Sequence edits to an antibody Fv designed against AlpA

The target was the putative DNA-binding transcriptional regulator AlpA from Micromonosporaceae.

Target sequence, possibly a single domain: MAVKSGALLGAHEIRIRLGNVSRQRAYQLTSRDGFPKPVADLAQGQVWLAADVDAWLAVHRPAVPG

Starting heavy and light chains, each numbered sequentially: VH: QVQLQQSGPRLVRPSQTLSLTCAISGDSVTNSEIDWSWIRQSPSRGLEWLGRTLYDNFWLNDYAVSVKSRITVNPDTSRNQFTLQLNSVTPEDTALYYCAREKASESNEKGWYFDYWGQGTLVTVSS VL: QSALTQPASVSGSPGQSITISCTGTSSDVGGGHGFNWYQQHPDKAPKVLLYEDSKRASGVSSRFSGSKSGNTASLTISGLQAEDQADYHCSSLTSKFLWVFGGGTKLTVL

The two are predicted to dock like this:
């Protein structure tokens, strides 16, 4: 029995999910009003649900033609 | 070498829309490490940041509270430029307008600053 | 609108050191992003001198130094020279990534 892979995003995973951004860009994006709240705030860093971040990205990405 | 070249009308009548363009050379408006800002300067208010646009797989904008209801900053990827639109102008919007490149520092600390600026465009709002 | 507080003017003689202060509220500086300083000569765009309180931008003389204590930043210019006569602007970036500038300080070298 395994935890569903990719369900949680830690510090490294959040940067990849946001588009392989720098640490500073990830900090900027995750600090914005309206960015999903983390589901955990661990000593090593914050943790987000991938589904929450994907929903946020879907709202903010430009419409794809066709 | 990054250069920012501004263009646009220098006289705008009250209630109309102020529109300025900043053309970028030596960098890309879609550079995900960079934010692109508009800043204005007047004797009564000094330097005043107005807003930015940025690209990181999607476009985001941030605007100063004082102008948020009237401002739009639009990128144009085909021309590698970004524009300022400020609606419903009054004489209080008379100022020297700059575009600027906003970058993060290379250090482990969390710093940002404007390293390149356009030449400035003095816009007068008068009837 | 919130603005950082700077003195309107300062003056000094060649060879002296001068200090320009810049004070914000807790909300202005609470993002932890440090203070920046820009130099602006007449009819020219601002040019960054310092960022993150004390780090010099490329090509900036070591005569320019900076520090911070609480919500107040200081720019110190040592060995004052005639070409230092300019306007000096401080800025900070809030926790919501909104920029705030000071009103600017006119430095006169006499």
């Amino acid at each position: 029995m395994a935890v569903k892979s990719g369900a949680l995003l830690g510090a490294h995973e959040i940067r990849i999910r946001l588009g392989n951004v720098s640490r500073q860009r990830a900090y900027q994006l995750t600090s914005r009003d309206g960015f999903p709240k983390p589901v955990a705030d661990l000593a090593q860093g914050q943790v987000w649900l991938a589904a929450d971040v994907d929903a946020w990205l879907a709202v903010h990405r430009p419409a794809v033609p066709g | 070498q990054v250069q920012l070249q501004q263009s646009g009308p220098r006289l705008v009548r009250p209630s109309q829309t102020l529109s300025l363009t900043c053309a970028i050379s030596g960098d890309s408006v879609t550079n995900s490490e960079i934010d692109w800002s508009w800043i204005r300067q007047s004797p009564s208010r000094g330097l005043e940041w107005l807003g930015r646009t940025l690209y990181d797989n999607f476009w985001l904008n941030d605007y100063a509270v004082s102008v948020k209801s009237r401002i739009t900053v639009n990128p144009d990827t085909s021309r590698n430029q970004f524009t300022l639109q400020l609606n419903s102008v009054t004489p209080e919007d008379t100022a020297l307008y700059y575009c600027a490149r906003e970058k993060a520092s290379e250090s482990n600390e969390k710093g940002w600053y404007f390293d390149y600026w356009g030449q400035g465009t003095l816009v007068t709002v008068s009837s | 609108q919130s603005a950082l507080t700077q003195p309107a003017s300062v003056s000094g003689s060649p060879g002296q050191s001068i200090t320009i202060s810049c004070t914000g509220t807790s909300s202005d500086v609470g993002g932890g992003h440090g203070f920046n300083w820009y130099q602006q000569h007449p009819d020219k765009a601002p040019k960054v001198l310092l960022y993150e309180d004390s780090k010099r931008a490329s090509g900036v003389s070591s005569r320019f130094s900076g520090s911070k204590s609480g919500n107040t930043a200081s720019l110190t210019i040592s060995g004052l020279q005639a070409e230092d006569q300019a306007d000096y602007h401080c800025s900070s970036l809030t926790s919501k990534f909104l920029w705030v500038f000071g009103g600017g300080t006119k430095l006169t070298v006499l």

All structures were predicted, and effects on binding were inferred from the computed interfaces rather than measured.

1. The first design changed A to Y at heavy position 104, in CDR-H3, where the alanine lay against target Q24. By the model, binding was about as likely as before, and the starting sequence remained the baseline. The tyrosine kept that contact and hydrogen-bonded to target S22, but heavy W112 lost its packing on target Q24, which may have offset the gain.

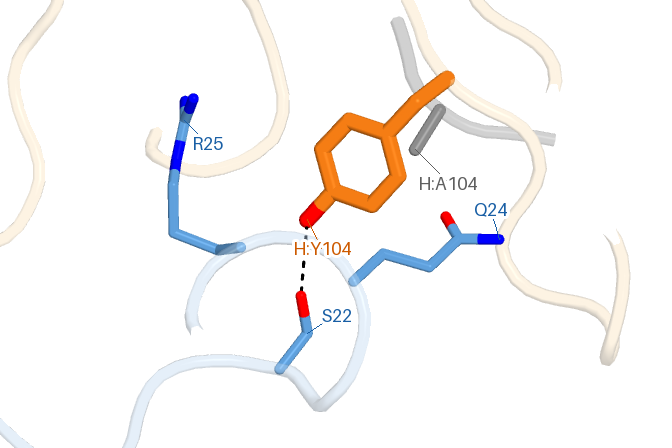
A to Y at heavy position 104, with the old side chain gray, the new one orange and target S22, Q24 and R25 blue. The close-ups each come from a single predicted structure, whose polar contacts are dashed; the text counts only contacts that most of the models share.

2. In CDR-L3, F was changed to H at light position 97, whose phenyl ring rested on target Y27, Q28 and S31. The model found this design less likely to bind, and it was set aside. No reliable pose emerged, but a smaller, more polar ring plausibly suited the surface around target Y27 less well.

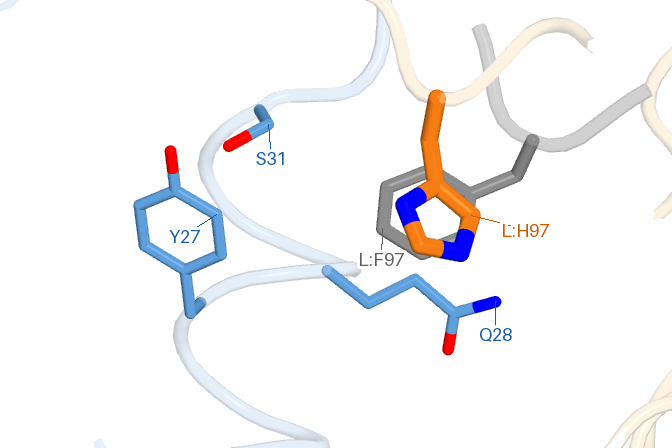
F to H at light position 97, with target Y27, Q28 and S31.

3. The edit K to Y at heavy position 110 replaced a CDR-H3 lysine that packed against target Y27. The modelled likelihood of binding hardly moved, so the baseline stood. The tyrosine reached target Q24 as well as Y27, suggesting that either side chain could supply the packing and that the positive charge was dispensable.

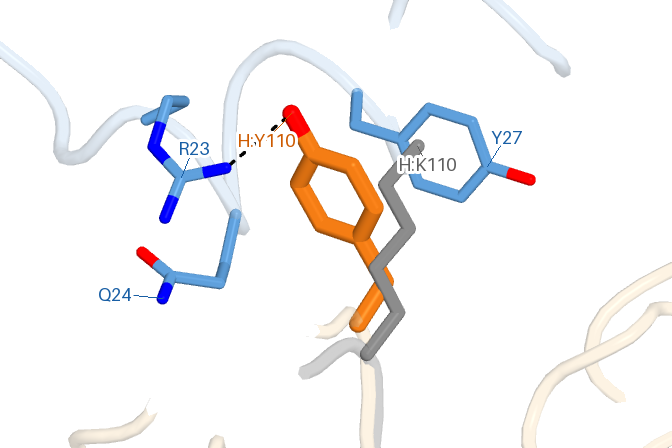
K to Y at heavy position 110, with target R23, Q24 and Y27.

4. In CDR-H2, Y was changed to L at heavy position 55, where the tyrosine only grazed target R25. This design was more likely to bind, by the model, and became the baseline. The leucine packed against target P62, and heavy W59 formed a backbone-to-backbone hydrogen bond with target H60. The smaller side chain may have let the loop settle there, outweighing the loss of a salt bridge from heavy D56 to target R25 and a hydrogen bond from the heavy N61 backbone to target R32.

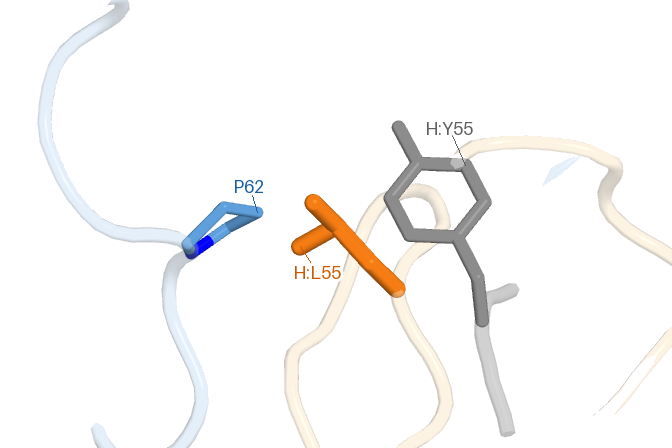
Y to L at heavy position 55, with target P62.

5. The adjacent edit, L to F at heavy position 54, replaced a leucine in contact with target R25. Binding became far less likely in the model, and the leucine was retained. The complex could not be placed with confidence; the larger ring may not have fitted with the surrounding loops as they then stood.

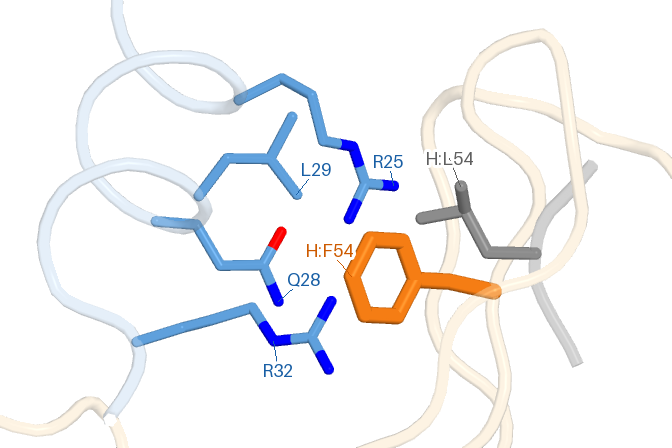
L to F at heavy position 54, with target R25, Q28, L29 and R32.

6. Also in CDR-H2, L was changed to Q at heavy position 60, which sat against target R32, W56 and H60. The model rated the design much less likely to bind, and it was discarded. No dependable pose was obtained, but a polar amide was probably a poor substitute for a hydrophobic side chain beside two aromatic rings.

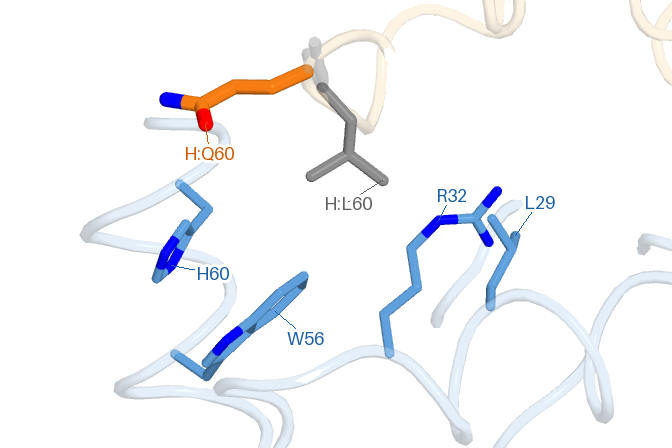
L to Q at heavy position 60, with target L29, R32, W56 and H60.

7. The edit F to V at light position 97 removed the ring that covered target Y27, Q28 and S31. Predicted binding was far less likely, leaving the baseline unchanged. The pose was uncertain. Since valine is hydrophobic but short, this result and design 2 together suggested that the site needed both size and nonpolar character.

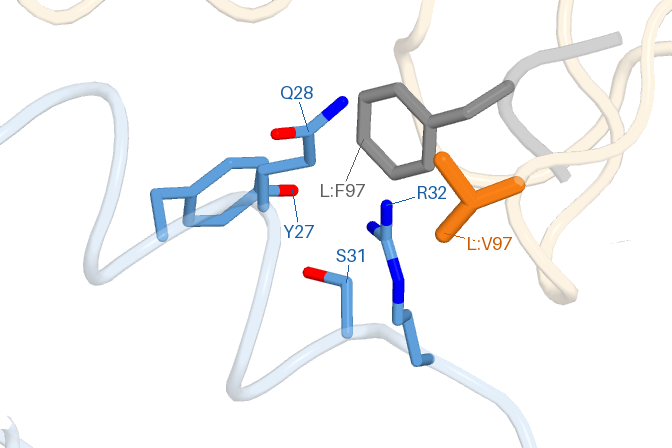
F to V at light position 97, with target Y27, Q28, S31 and R32.

8. This design combined S to W at heavy position 32, in CDR-H1, with A to N at heavy position 104. The serine backbone had hydrogen-bonded to target R25, and the alanine had touched target Q24. By the model, the pair was much less likely to bind, and neither edit was kept. There was no trustworthy pose. Crowding by the tryptophan was one possible cause, but the two effects could not be separated.

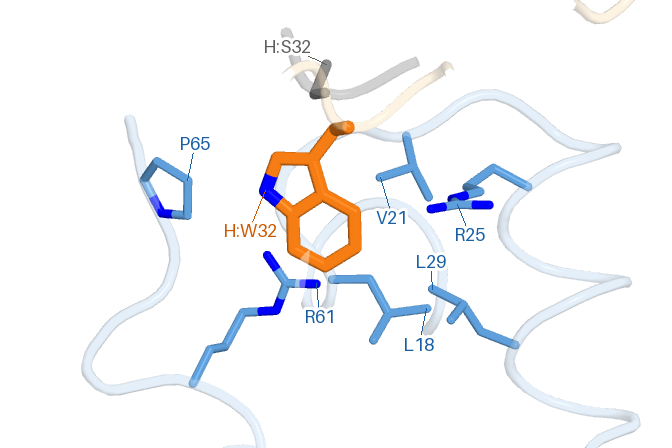
S to W at heavy position 32, with target L18, V21, R25, L29, R61 and P65.

9. In CDR-H2, D was changed to Y at heavy position 56, where the aspartate made only glancing contact with target V21 and P62. The model judged binding more likely, and the edit joined heavy L55 in the baseline. The tyrosine packed against target G19 and V21 and hydrogen-bonded to the G19 backbone, so its reach and nonpolar ring probably suited this patch better than a short acid. Elsewhere, heavy E33 gained packing on target S22 and a hydrogen bond to its backbone, while heavy G111 lost a hydrogen bond to target Q24.

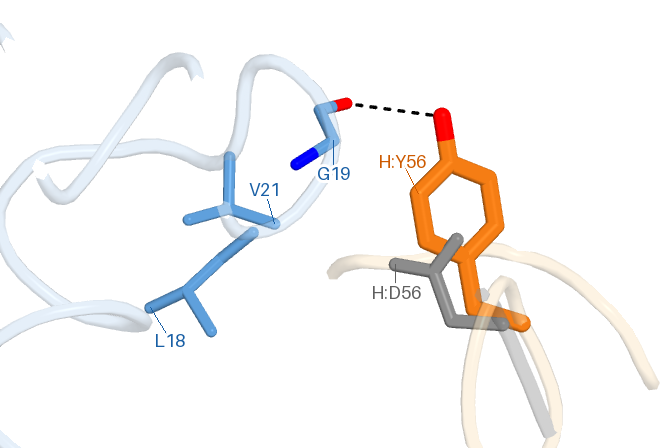
D to Y at heavy position 56, with target L18, G19 and V21.

10. The edit S to I at light position 95 altered a CDR-L3 residue with no consistent target contact. The design was far less likely to bind, by the model, and was dropped. The isoleucine made no lasting contact either. Heavy E33 loosened from target S22 and heavy L55 left target P62, while heavy Y56 and F58 gained packing. The contacts did not explain so large an effect.

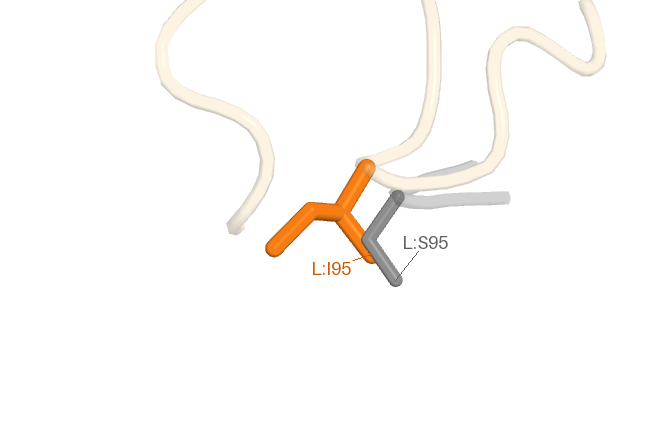
S to I at light position 95, with no target residue near enough to be drawn.

11. Two edits were paired: E to D at heavy position 33, in CDR-H1, and L to F at heavy position 54. The glutamate had packed against target S22 and hydrogen-bonded to its side chain and backbone; the leucine had contacted target R25. The model made binding much less likely, and the baseline was kept. Without a reliable pose, neither edit could be singled out, although the phenylalanine had been unfavorable alone in design 5.

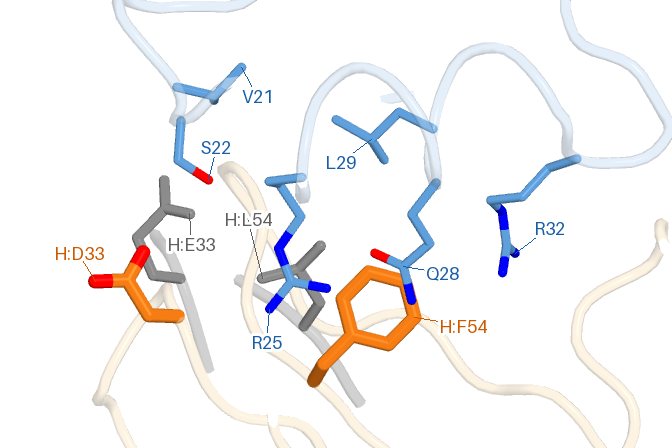
E to D at heavy position 33 and L to F at heavy position 54, with target V21, S22, R25, Q28, L29 and R32.

12. Another design joined N to V at heavy position 57, in CDR-H2, with H to I at light position 33, in CDR-L1. The asparagine had brushed target L18, G19, R61 and P62, and the histidine had hydrogen-bonded to target Y27. Binding was computed to be far less likely, and both edits were rejected. The pose was unresolved. Isoleucine's side chain cannot make that hydrogen bond, but either edit could have been responsible.

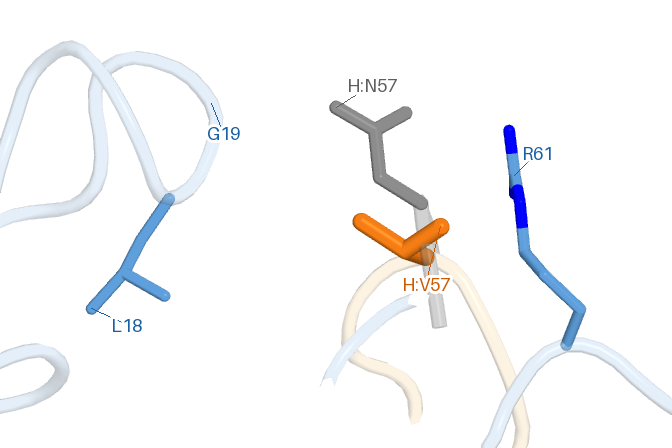
N to V at heavy position 57, with target L18, G19 and R61.

13. The edit E to D at heavy position 33 was then made alone, shortening the side chain that hydrogen-bonded to target S22. By the model, this design was much less likely to bind, so the glutamate stayed. The aspartate only skimmed target S22 and R25, heavy Y56 moved from target G19 toward L18 and L29, and heavy L55 left target P62. With the charge unchanged, lost reach was the likely cause.

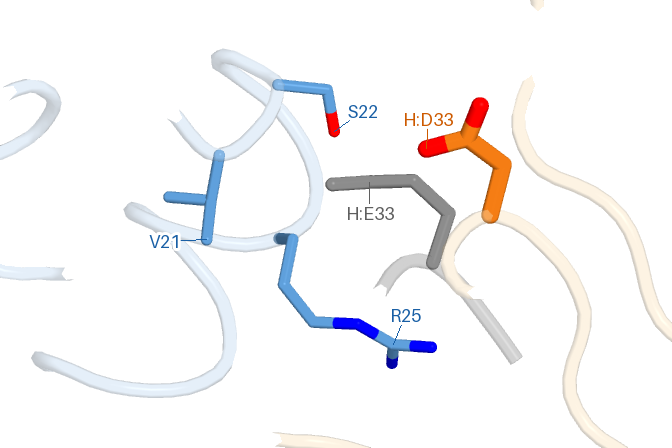
E to D at heavy position 33, with target V21, S22 and R25.

14. In CDR-H3, E was changed to P at heavy position 109, which had scarcely touched target Q24. The model ranked the design less likely to bind, and it was not adopted. The proline packed against target R23, Q24 and Y27, and the pose shifted. Heavy Y56 gained target L18 and L29, while heavy E33 lost part of its hold on target S22 and heavy L55 left target P62. In this setting, the new packing apparently did not repay the rearrangement.

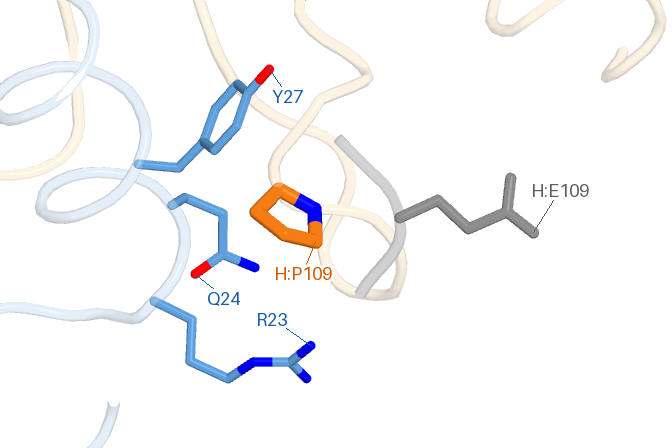
E to P at heavy position 109, with target R23, Q24 and Y27 and the old binder laid onto the new pose.

15. The edit L to F at heavy position 54, again replacing the leucine against target R25, was made alone on the baseline carrying heavy Y56. It left the design far less likely to bind in the model and was not retained. No pose could be assigned confidently, and the nearby tyrosine was evidently not enough to accommodate the ring.

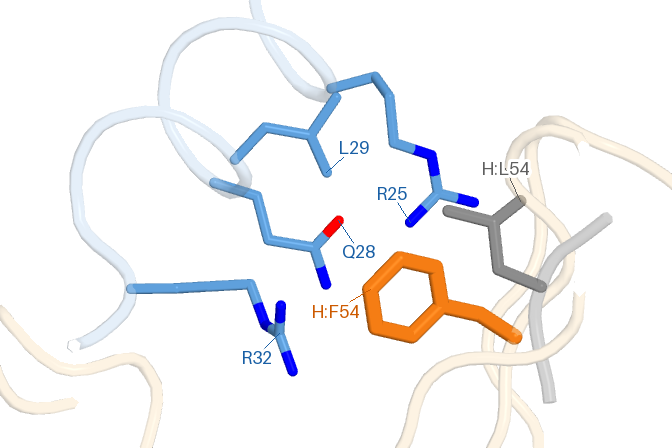
L to F at heavy position 54, with target R25, Q28, L29 and R32.

16. The edit N to R at heavy position 57 lengthened a residue in marginal contact with target L18, G19, R61 and P62. Binding was less likely, by the model, and the baseline held. The arginine packed against target L57 and P62 and hydrogen-bonded to the target H60 backbone. Heavy Y56 also gained contacts, but heavy L55 lost target P62 and heavy E33 loosened from target S22. A positive charge near target R61 may have been unfavorable, though the contacts did not settle the cause.

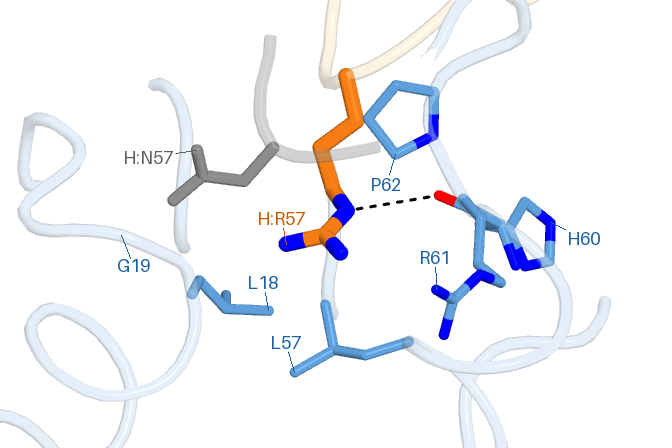
N to R at heavy position 57, with target L18, G19, L57, H60, R61 and P62.

17. The edit L to Q at heavy position 60 was repeated on the current baseline, where the leucine still met target R32, W56 and H60. The model found binding far less likely, and the leucine remained. The glutamine kept only target R32, and heavy R52 came close to that same positive residue. Lost packing on the aromatic rings, perhaps with charge repulsion, was a likely reason, consistent with design 6.

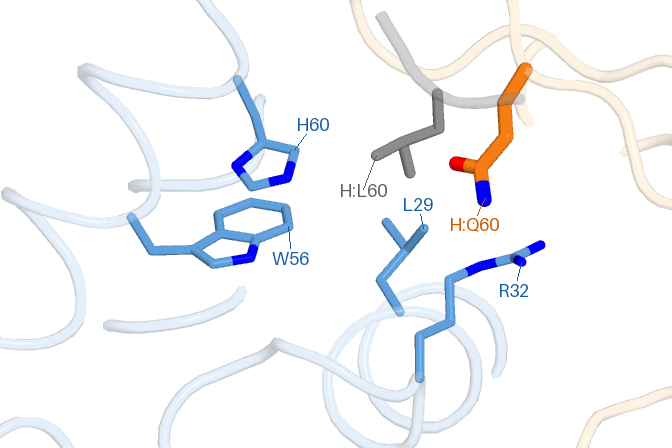
L to Q at heavy position 60, with target L29, R32, W56 and H60.

18. This design combined L to F at heavy position 54 with E to P at heavy position 109. The leucine had rested on target R25, and the glutamate had grazed target Q24. By the model, the pair was more likely to bind, and it became the baseline. In a shifted pose, the phenylalanine packed against target R25, Q28, L29 and R32, and the proline against target R23, Q24 and Y27. Heavy Y56 gained target L29, W56 and a hydrogen bond to the L18 backbone. Heavy L55 lost target P62, and heavy E33 kept only its hydrogen bond to the target S22 side chain. Each edit had been unfavorable alone on the same baseline, so the shift associated with the proline may have opened room that the ring then filled.

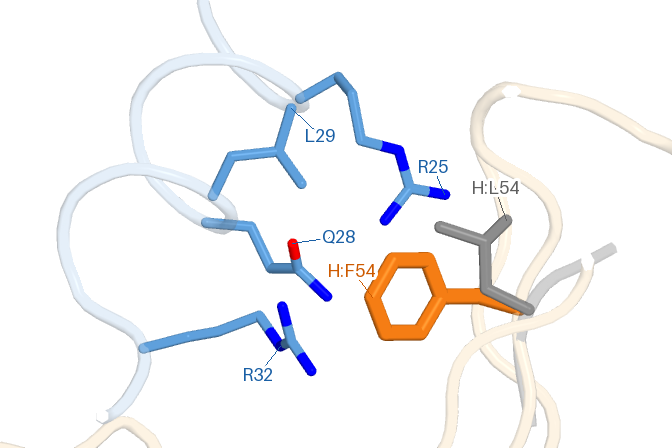
L to F at heavy position 54, with target R25, Q28, L29 and R32 and the old binder laid onto the new pose.

Design 18, carrying heavy F54, L55, Y56 and P109, was the best overall. By the model, it was far more likely to bind than the starting design, and its interface was predicted with moderate confidence.

Final sequences: VH: QVQLQQSGPRLVRPSQTLSLTCAISGDSVTNSEIDWSWIRQSPSRGLEWLGRTFLYNFWLNDYAVSVKSRITVNPDTSRNQFTLQLNSVTPEDTALYYCAREKASESNPKGWYFDYWGQGTLVTVSS VL: QSALTQPASVSGSPGQSITISCTGTSSDVGGGHGFNWYQQHPDKAPKVLLYEDSKRASGVSSRFSGSKSGNTASLTISGLQAEDQADYHCSSLTSKFLWVFGGGTKLTVL

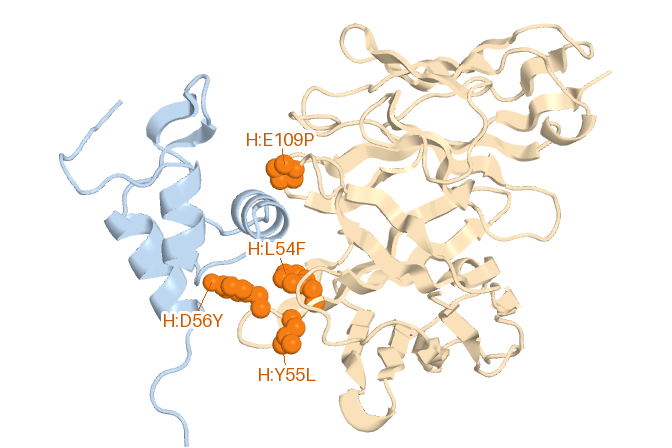
The whole final complex, with the target pale blue, the binder pale orange and side chains that differ from the start as orange spheres.

Taken together, the predictions favored broad packing along the target helix from R23 to L29. This came from a large nonpolar ring at light position 97, heavy W112, and heavy F54 and P109 introduced together. Beside that helix, they favored tyrosine at heavy position 56 against target L18, V21, L29 and W56, leucine at heavy position 60 against target H60, and leucine over tyrosine at heavy position 55. Among polar contacts, they favored a glutamate at heavy position 33, long enough to reach target S22. Salt bridges from heavy D35 to target R25, heavy D62 to target R32 and light K96 to target D33 appeared in both the starting and final complexes, although no edit tested them.

The predictions disfavored a smaller or more polar residue at light position 97, glutamine at heavy position 60, aspartate at heavy position 33, arginine at heavy position 57, isoleucine at light position 95, and either heavy F54 or P109 without the other. Tyrosine at heavy position 104 or 110 added contacts but brought no predicted benefit.